A proline set within a helix is the most distinctive residue at this site on SecB, a preprotein translocase subunit from Clostridium. Hydrophobic side chains and an arginine surround it, with a strand on one side and a loop on the other. The binder is a helical minibinder of 71 residues. No binding measurements enter this account, and every structure and outcome is a prediction.

Target sequence: MADINSTLRFNNYIVENIEFNTNYNYSGEDKKINFSIDNQCDFEENNFILHLGITIFPEAEKNDYPFTMKVRIVGLFEVDSQEDEKNKVYFAEKNSIAILFPYLRALISVYSSNANIGTVILPPINVLKYLEDKKNNKRQKEKGM

Starting binder: SEEEELRELLEQFLIILKHAEKSSKSPREMIERLEITYNYYSNFFNEEQKIELIKLAIEYYEKFLERIKSQ

In the starting model, the binder's second helix places Ile36 and Tyr40 against that proline, target Pro102, and Phe44 along the target loop from Pro124 to Asn126. Its first helix runs from Glu5, beside target Asn126 and Lys129, past Ile16 on target Ala98 and Ile99, to His19 and Ser23 at the strand. All substitutions are in the binder, and each variant is built on the running best and compared with it.

The first variant, E5N+E11N+S23A+Y40F, has a strongly negative predicted effect. It yields no reliable model of the complex, so only the earlier contacts can guide an explanation. Binder Tyr40 hydrogen-bonds to the backbone of target Ile125 and Val127, and phenylalanine lacks the hydroxyl to do so. Asparagine at position 5 cannot keep the salt bridge to target Lys129. Either loss could matter, as could the other substitutions.

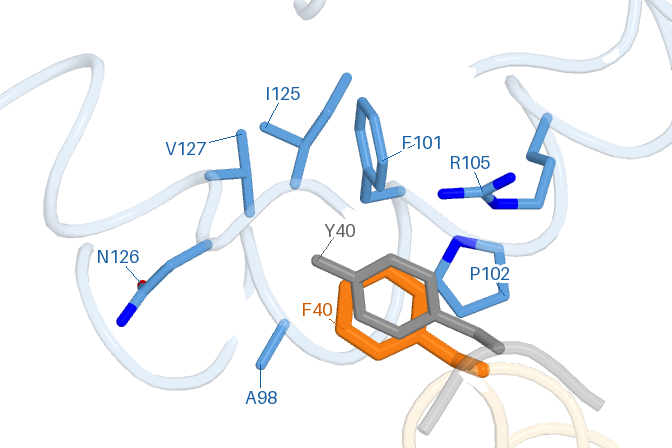
Y40F near target Pro102, Ile125 and Val127, with the old side chain gray, the new one orange and the target's residues blue. Only one of the repeated predictions is pictured each time, with dashes for its possible hydrogen bonds; a bond that most other predictions lack is treated as absent in the text.

E5D+L9N+S23W+Y41M is also expected to hurt badly, and its placement on the target is uncertain. Aspartate keeps the charge of binder Glu5 but shortens its reach, while asparagine replaces the leucine that rests against target Asn126. Tryptophan may be too bulky for position 23, where a small serine lies against target Arg9. Binder Tyr41 had only grazed target Ala98.

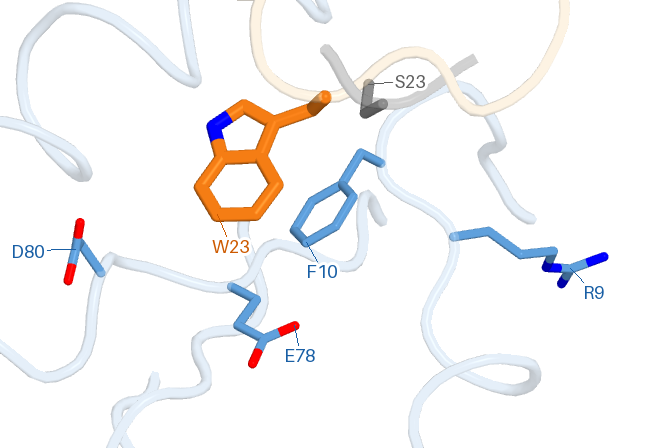
S23W beside target Arg9 and Phe10.

With H19S+N43E, predicted binding is improved. Binder Ser19 keeps the hydrogen bond that histidine made to the backbone of target Leu8, while giving up the ring's packing on Leu8 and Ile99. Binder Glu43 still lies against target Pro124 and adds a salt bridge to Arg105. Elsewhere, binder Ser23 trades its contact with target Arg9 for a hydrogen bond to the Phe10 backbone. The new charge pair and a better fit along the strand are both plausible causes. This variant becomes the running best.

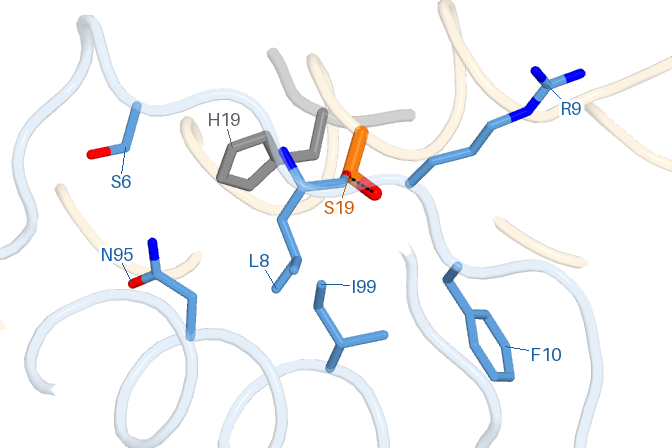
H19S among target Leu8, Arg9, Phe10 and Ile99.

E5V+L9Q+E43I+F44Y is far inferior by the score. No dependable complex emerges, but valine and isoleucine necessarily remove the binder's salt bridges to target Lys129 and Arg105. The other substitutions add polar groups where binder Leu9 and Phe44 cover the target loop, and such groups can be costly without hydrogen-bonding partners.

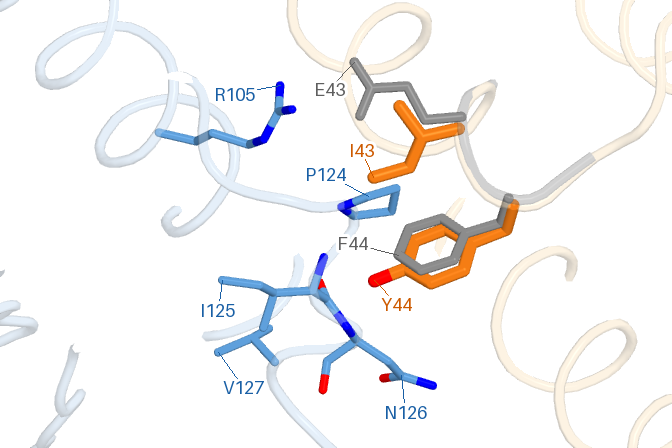
F44Y and E43I, overlaid on the earlier design's pose, near target Arg105, Pro124, Ile125 and Asn126.

S19E+F44N is predicted to be harmful. Binder Glu19 leaves the backbone of target Leu8, bonds to that of Phe10 and lies against Arg9, Phe10 and Ile99. Binder Asn44 only brushes Pro124 and Ile125, where the phenyl ring had spread across the loop, and binder Glu5 loses its links to Asn126 and Lys129. New hydrogen bonds form elsewhere, but apparently do not make up for the weaker hold on the loop.

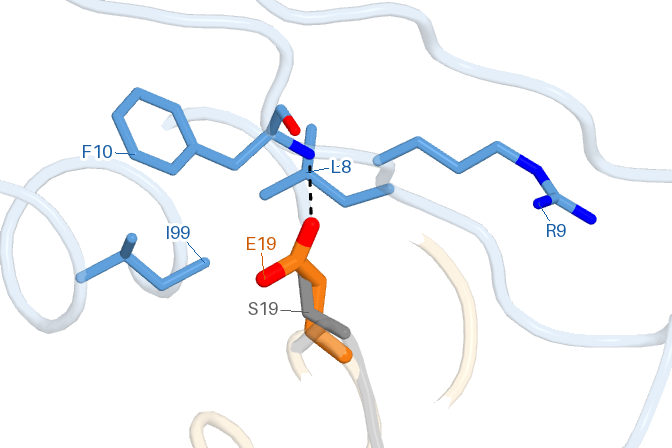
S19E with target Leu8, Arg9, Phe10 and Ile99.

For I16A+Y41M, the predicted effect is positive. Both positions actually lose contact: binder Ala16 scarcely reaches target Ile99, and Met41 has no lasting partner. The gains lie elsewhere, as binder Ile15 meets target Phe91, Lys18 meets Thr7, and Arg33 bonds to the backbone of Asn11. A smaller residue at position 16 may let the helices settle more favorably, though the two substitutions cannot be separated. Both are carried forward.

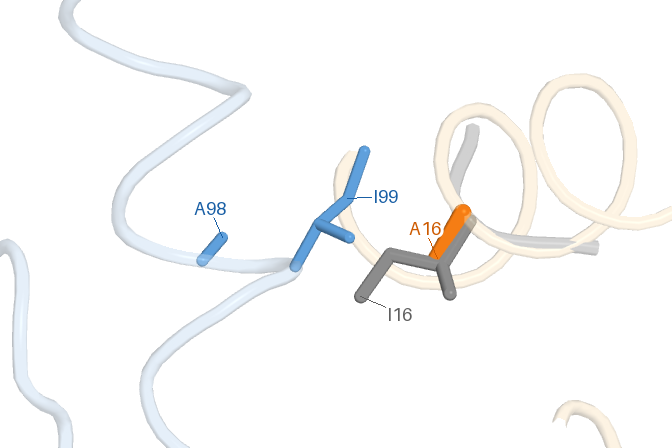
I16A facing target Ala98 and Ile99.

Predicted binding is greatly reduced by S19K+I36A+E43Q+F44L, which leaves the binding geometry unresolved. Alanine removes most of the side chain with which binder Ile36 covers target Pro102 and Tyr103. Glutamine cancels the charge paired with target Arg105, and leucine offers the loop less surface than phenylalanine. Lysine at position 19 also brings a positive charge near target Arg9. Any of these could contribute.

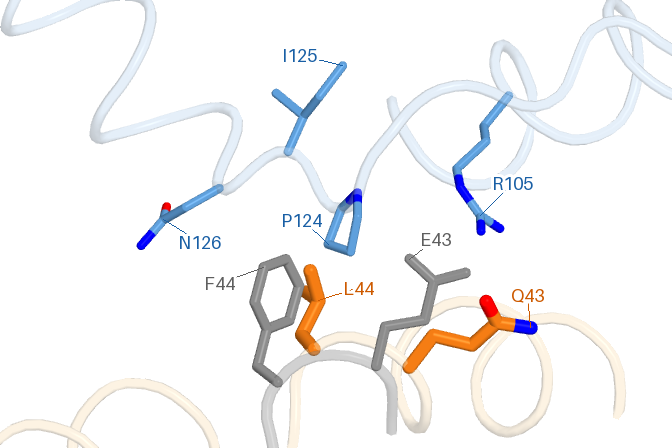
F44L and E43Q, overlaid on the earlier design's pose, by target Arg105 and Pro124 to Asn126.

The pair S23I+R33I has a large negative predicted effect, with no trustworthy model of the bound state. In the running best, binder Ser23 hydrogen-bonds to the backbone of target Phe10, and binder Arg33 to that of Phe10 and Asn11. An isoleucine side chain cannot hydrogen-bond, so the likely cost is strand backbone left without partners.

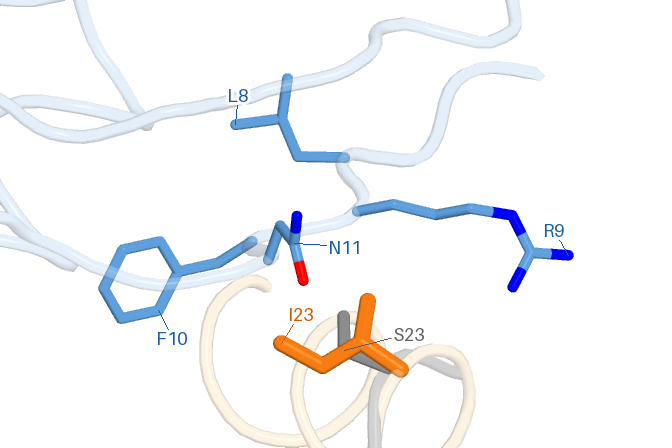
S23I, overlaid on the earlier design's pose, beside target Leu8 to Asn11.

E29Q+F44M is expected to hurt. Binder position 29 remains at the fringe of target Asn11 with either residue. Binder Met44 keeps contact with target Asn126 but lets go of Pro124 and Ile125, and binder Glu5 loses its hydrogen bond to Asn126. Position 44 is therefore the likelier cause, suggesting that a flexible hydrophobic chain is a poor substitute for a flat ring on this loop.

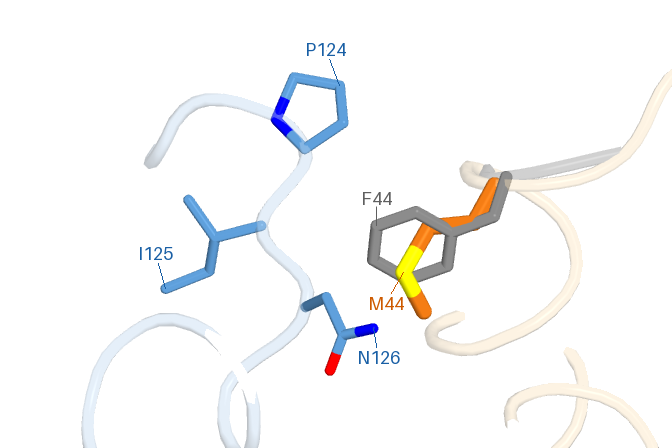
F44M against target Pro124, Ile125 and Asn126.

By the score, E5Q+Y40N is greatly inferior. The binder cannot be placed with confidence. Asparagine is probably too short to do the double job of binder Tyr40, which rests on target Phe101 and Pro102 while reaching the backbone of Ile125 and Val127. Glutamine at position 5 preserves the length of glutamate but lacks the charge that pairs with target Lys129.

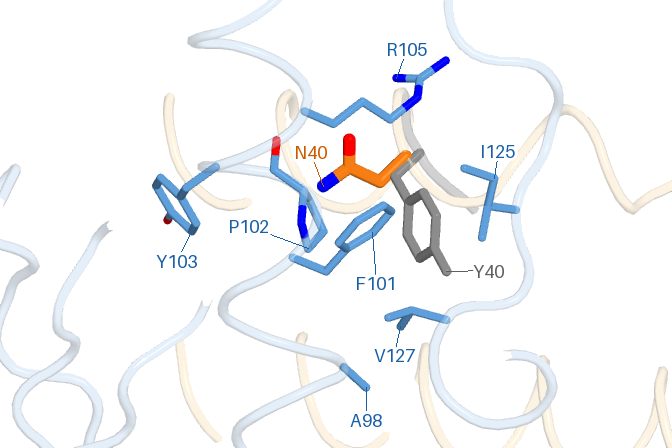
Y40N, overlaid on the earlier design's pose, among target Phe101, Pro102, Ile125 and Val127.

L9W+A16G+K18A+E43D is predicted to be very harmful. Binder Trp9 gains packing against target Ile125 and Asn126, and Asp43 retains the salt bridge to Arg105. However, binder Gly16 has no steady partner and Ala18 gives up target Thr7. Hydrogen bonds from binder Glu5 to Asn126 and from Tyr40 to Val127 also disappear. The large indole may disturb the fit at the loop, and glycine may weaken the first helix, but the contacts do not single out a cause.

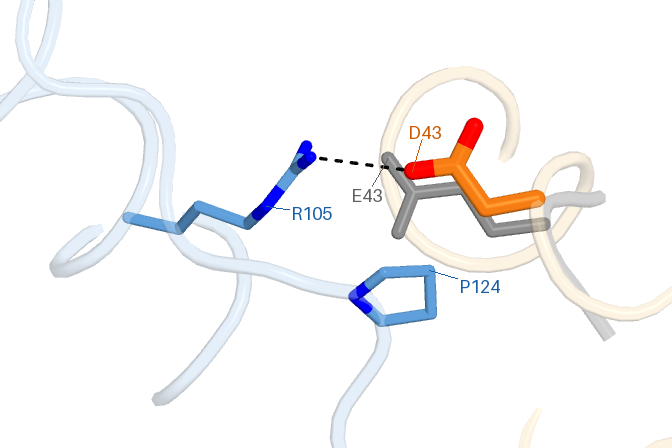
E43D next to target Arg105 and Pro124.

L6K+K22F+N39D+M41Y is expected to help. Binder Lys22 had only skimmed target Arg9, whereas Phe22 lies against Thr7 and Arg9 and makes a backbone hydrogen bond to Arg9. An aromatic ring suits the long aliphatic stem of an arginine and avoids pairing like charges. The restored Tyr41 bonds to the backbone of target Ala98, and binder Ile15, Ala16 and Ser19 now gather around Ile99. Binder Lys6 and Asp39 make no lasting target contact, so positions 22 and 41 are the likelier contributors. All four substitutions enter the running best.

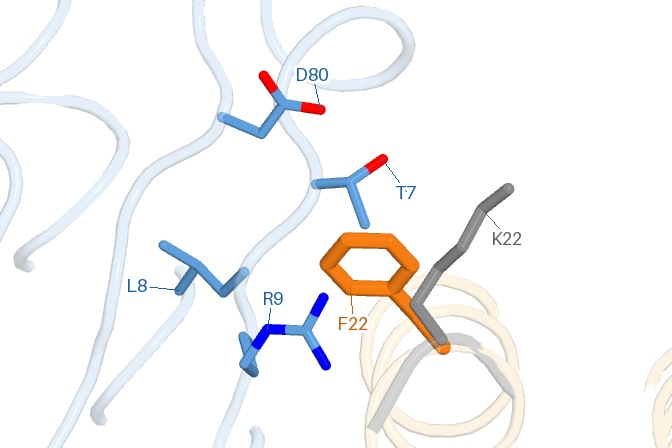
K22F over target Thr7, Leu8 and Arg9.

A16F+R33L sharply reduces predicted binding and gives no credible complex. Binder Ala16 already sits against target Ile99, so a phenyl ring may not fit there. Leucine at position 33 cannot reproduce the arginine's hydrogen bonds to the backbone of target Phe10 and Asn11.

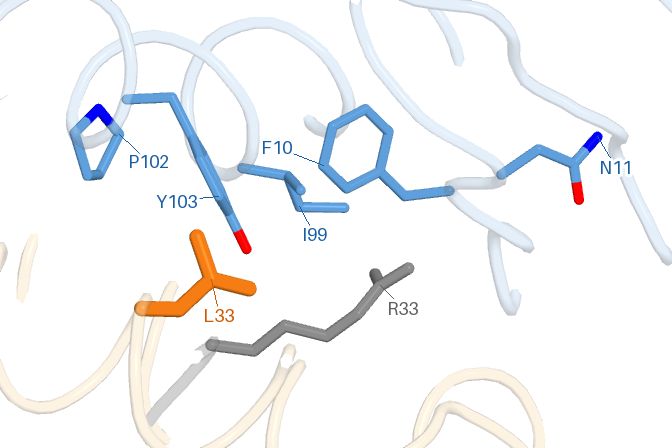
R33L, overlaid on the earlier design's pose, near target Phe10, Asn11 and Tyr103.

The predicted effect of E11D+F22Y+T37S+Y41I is negative. Binder Tyr22 preserves the ring's packing on target Thr7 and Arg9 and hydrogen-bonds to Arg9. Binder Asp11 picks up target Ile4, while position 37 remains marginal to Pro102. Binder Ile41 loses the bond to the Ala98 backbone, and the packing of Ala16 on Ile99, Lys18 on Thr7 and Ser23 on Phe10 also goes. These losses may outweigh the new contacts.

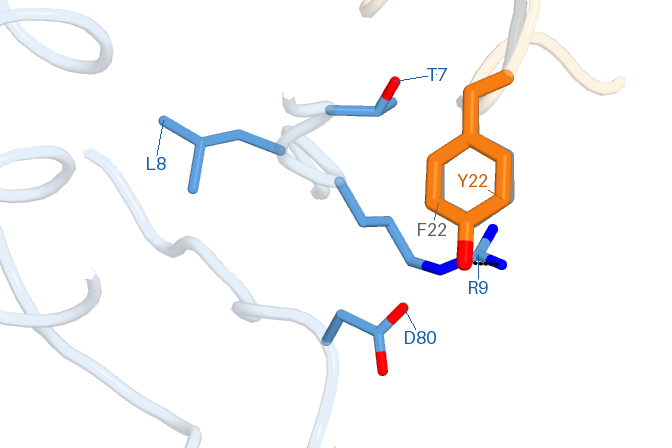
F22Y over target Thr7, Leu8 and Arg9.

L9T+F22D+R33L+F44M is expected to hurt severely. At the strand, binder Asp22 hardly reaches target Arg9 despite its complementary charge, and Leu33 rests on Phe10 without the arginine's backbone bonds. At the loop, neither Thr9 nor Met44 holds a steady contact, and binder Glu5 loses target Asn126 and Lys129. Both ends of the interface loosen, which probably accounts for the size of the drop.

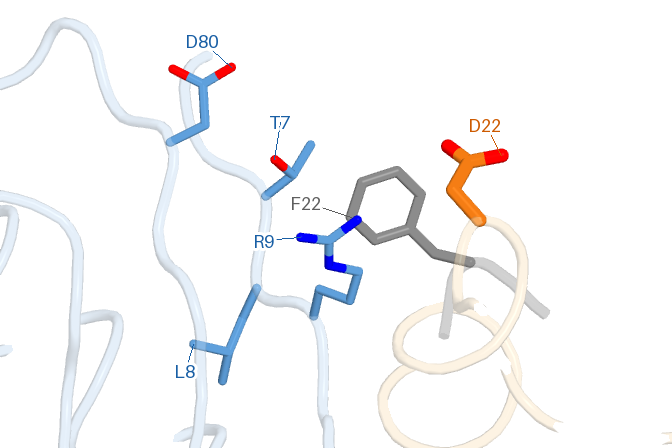
F22D with target Thr7, Leu8 and Arg9.

With R33I+E43D, the predicted effect is strongly negative and the binder's position is again uncertain. Aspartate at position 43 kept the salt bridge to target Arg105 in an earlier variant, although that variant also fared poorly. Suspicion therefore falls more on the loss of binder Arg33 and its bonds to the strand, but neither substitution is tested alone.

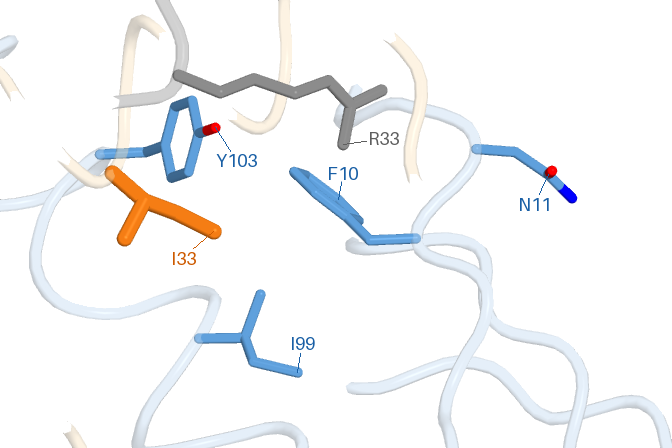
R33I, overlaid on the earlier design's pose, near target Phe10, Asn11, Ile99 and Tyr103.

The best design overall is the one reached with L6K+K22F+N39D+M41Y. It differs from the start by L6K+I16A+H19S+K22F+N39D+N43E, with Tyr41 back in place. Its predicted binding is greatly improved over the start, and its interface is modelled with confidence.

Final binder: SEEEEKRELLEQFLIALKSAEFSSKSPREMIERLEITYDYYSEFFNEEQKIELIKLAIEYYEKFLERIKSQ

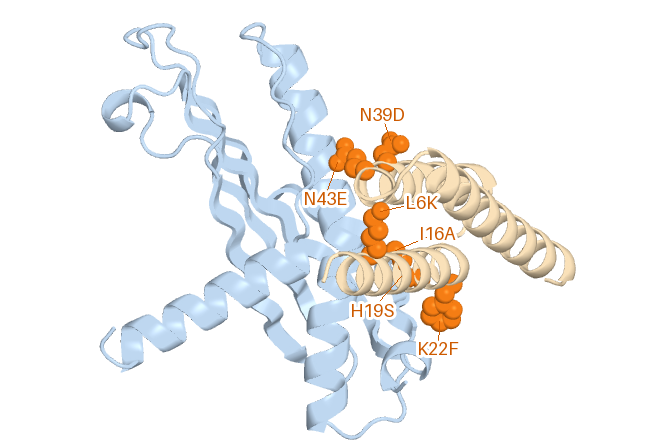
The whole final complex, with the target pale blue, the binder pale orange and the side chains that differ from the start as orange spheres.

The predictions favor a binder that holds the target's strand, helix and loop together, although every variant combines substitutions and so each preference is an inference. Along the strand, they favor serines at binder positions 19 and 23 and arginine at 33 to bond with the backbone of target Leu8, Phe10 and Asn11. Binder Lys18 adds contacts with target Ile4 and Thr7, and Phe22 covers Thr7 and Arg9.

On the target helix, the favored arrangement has binder Ile15 and a small Ala16 against Ile99, Ile36 over Pro102 and Tyr103, and Tyr41 bonded to the Ala98 backbone. Binder Tyr40 links helix and loop, with its ring on Phe101 and Pro102 and its hydroxyl toward the backbone of Ile125 and Val127. The loop is best covered by binder Phe44 and Leu9, flanked by glutamates at positions 5 and 43 that pair with target Lys129 and Arg105.

The predictions argue against hydrophobic replacements for binder Ser23 or Arg33, against glycine or a bulky ring at position 16, and against trading Phe22 for aspartate. Every variant that alters Glu5, Leu9, Tyr40 or Phe44 also scores lower, even when the replacement looks conservative.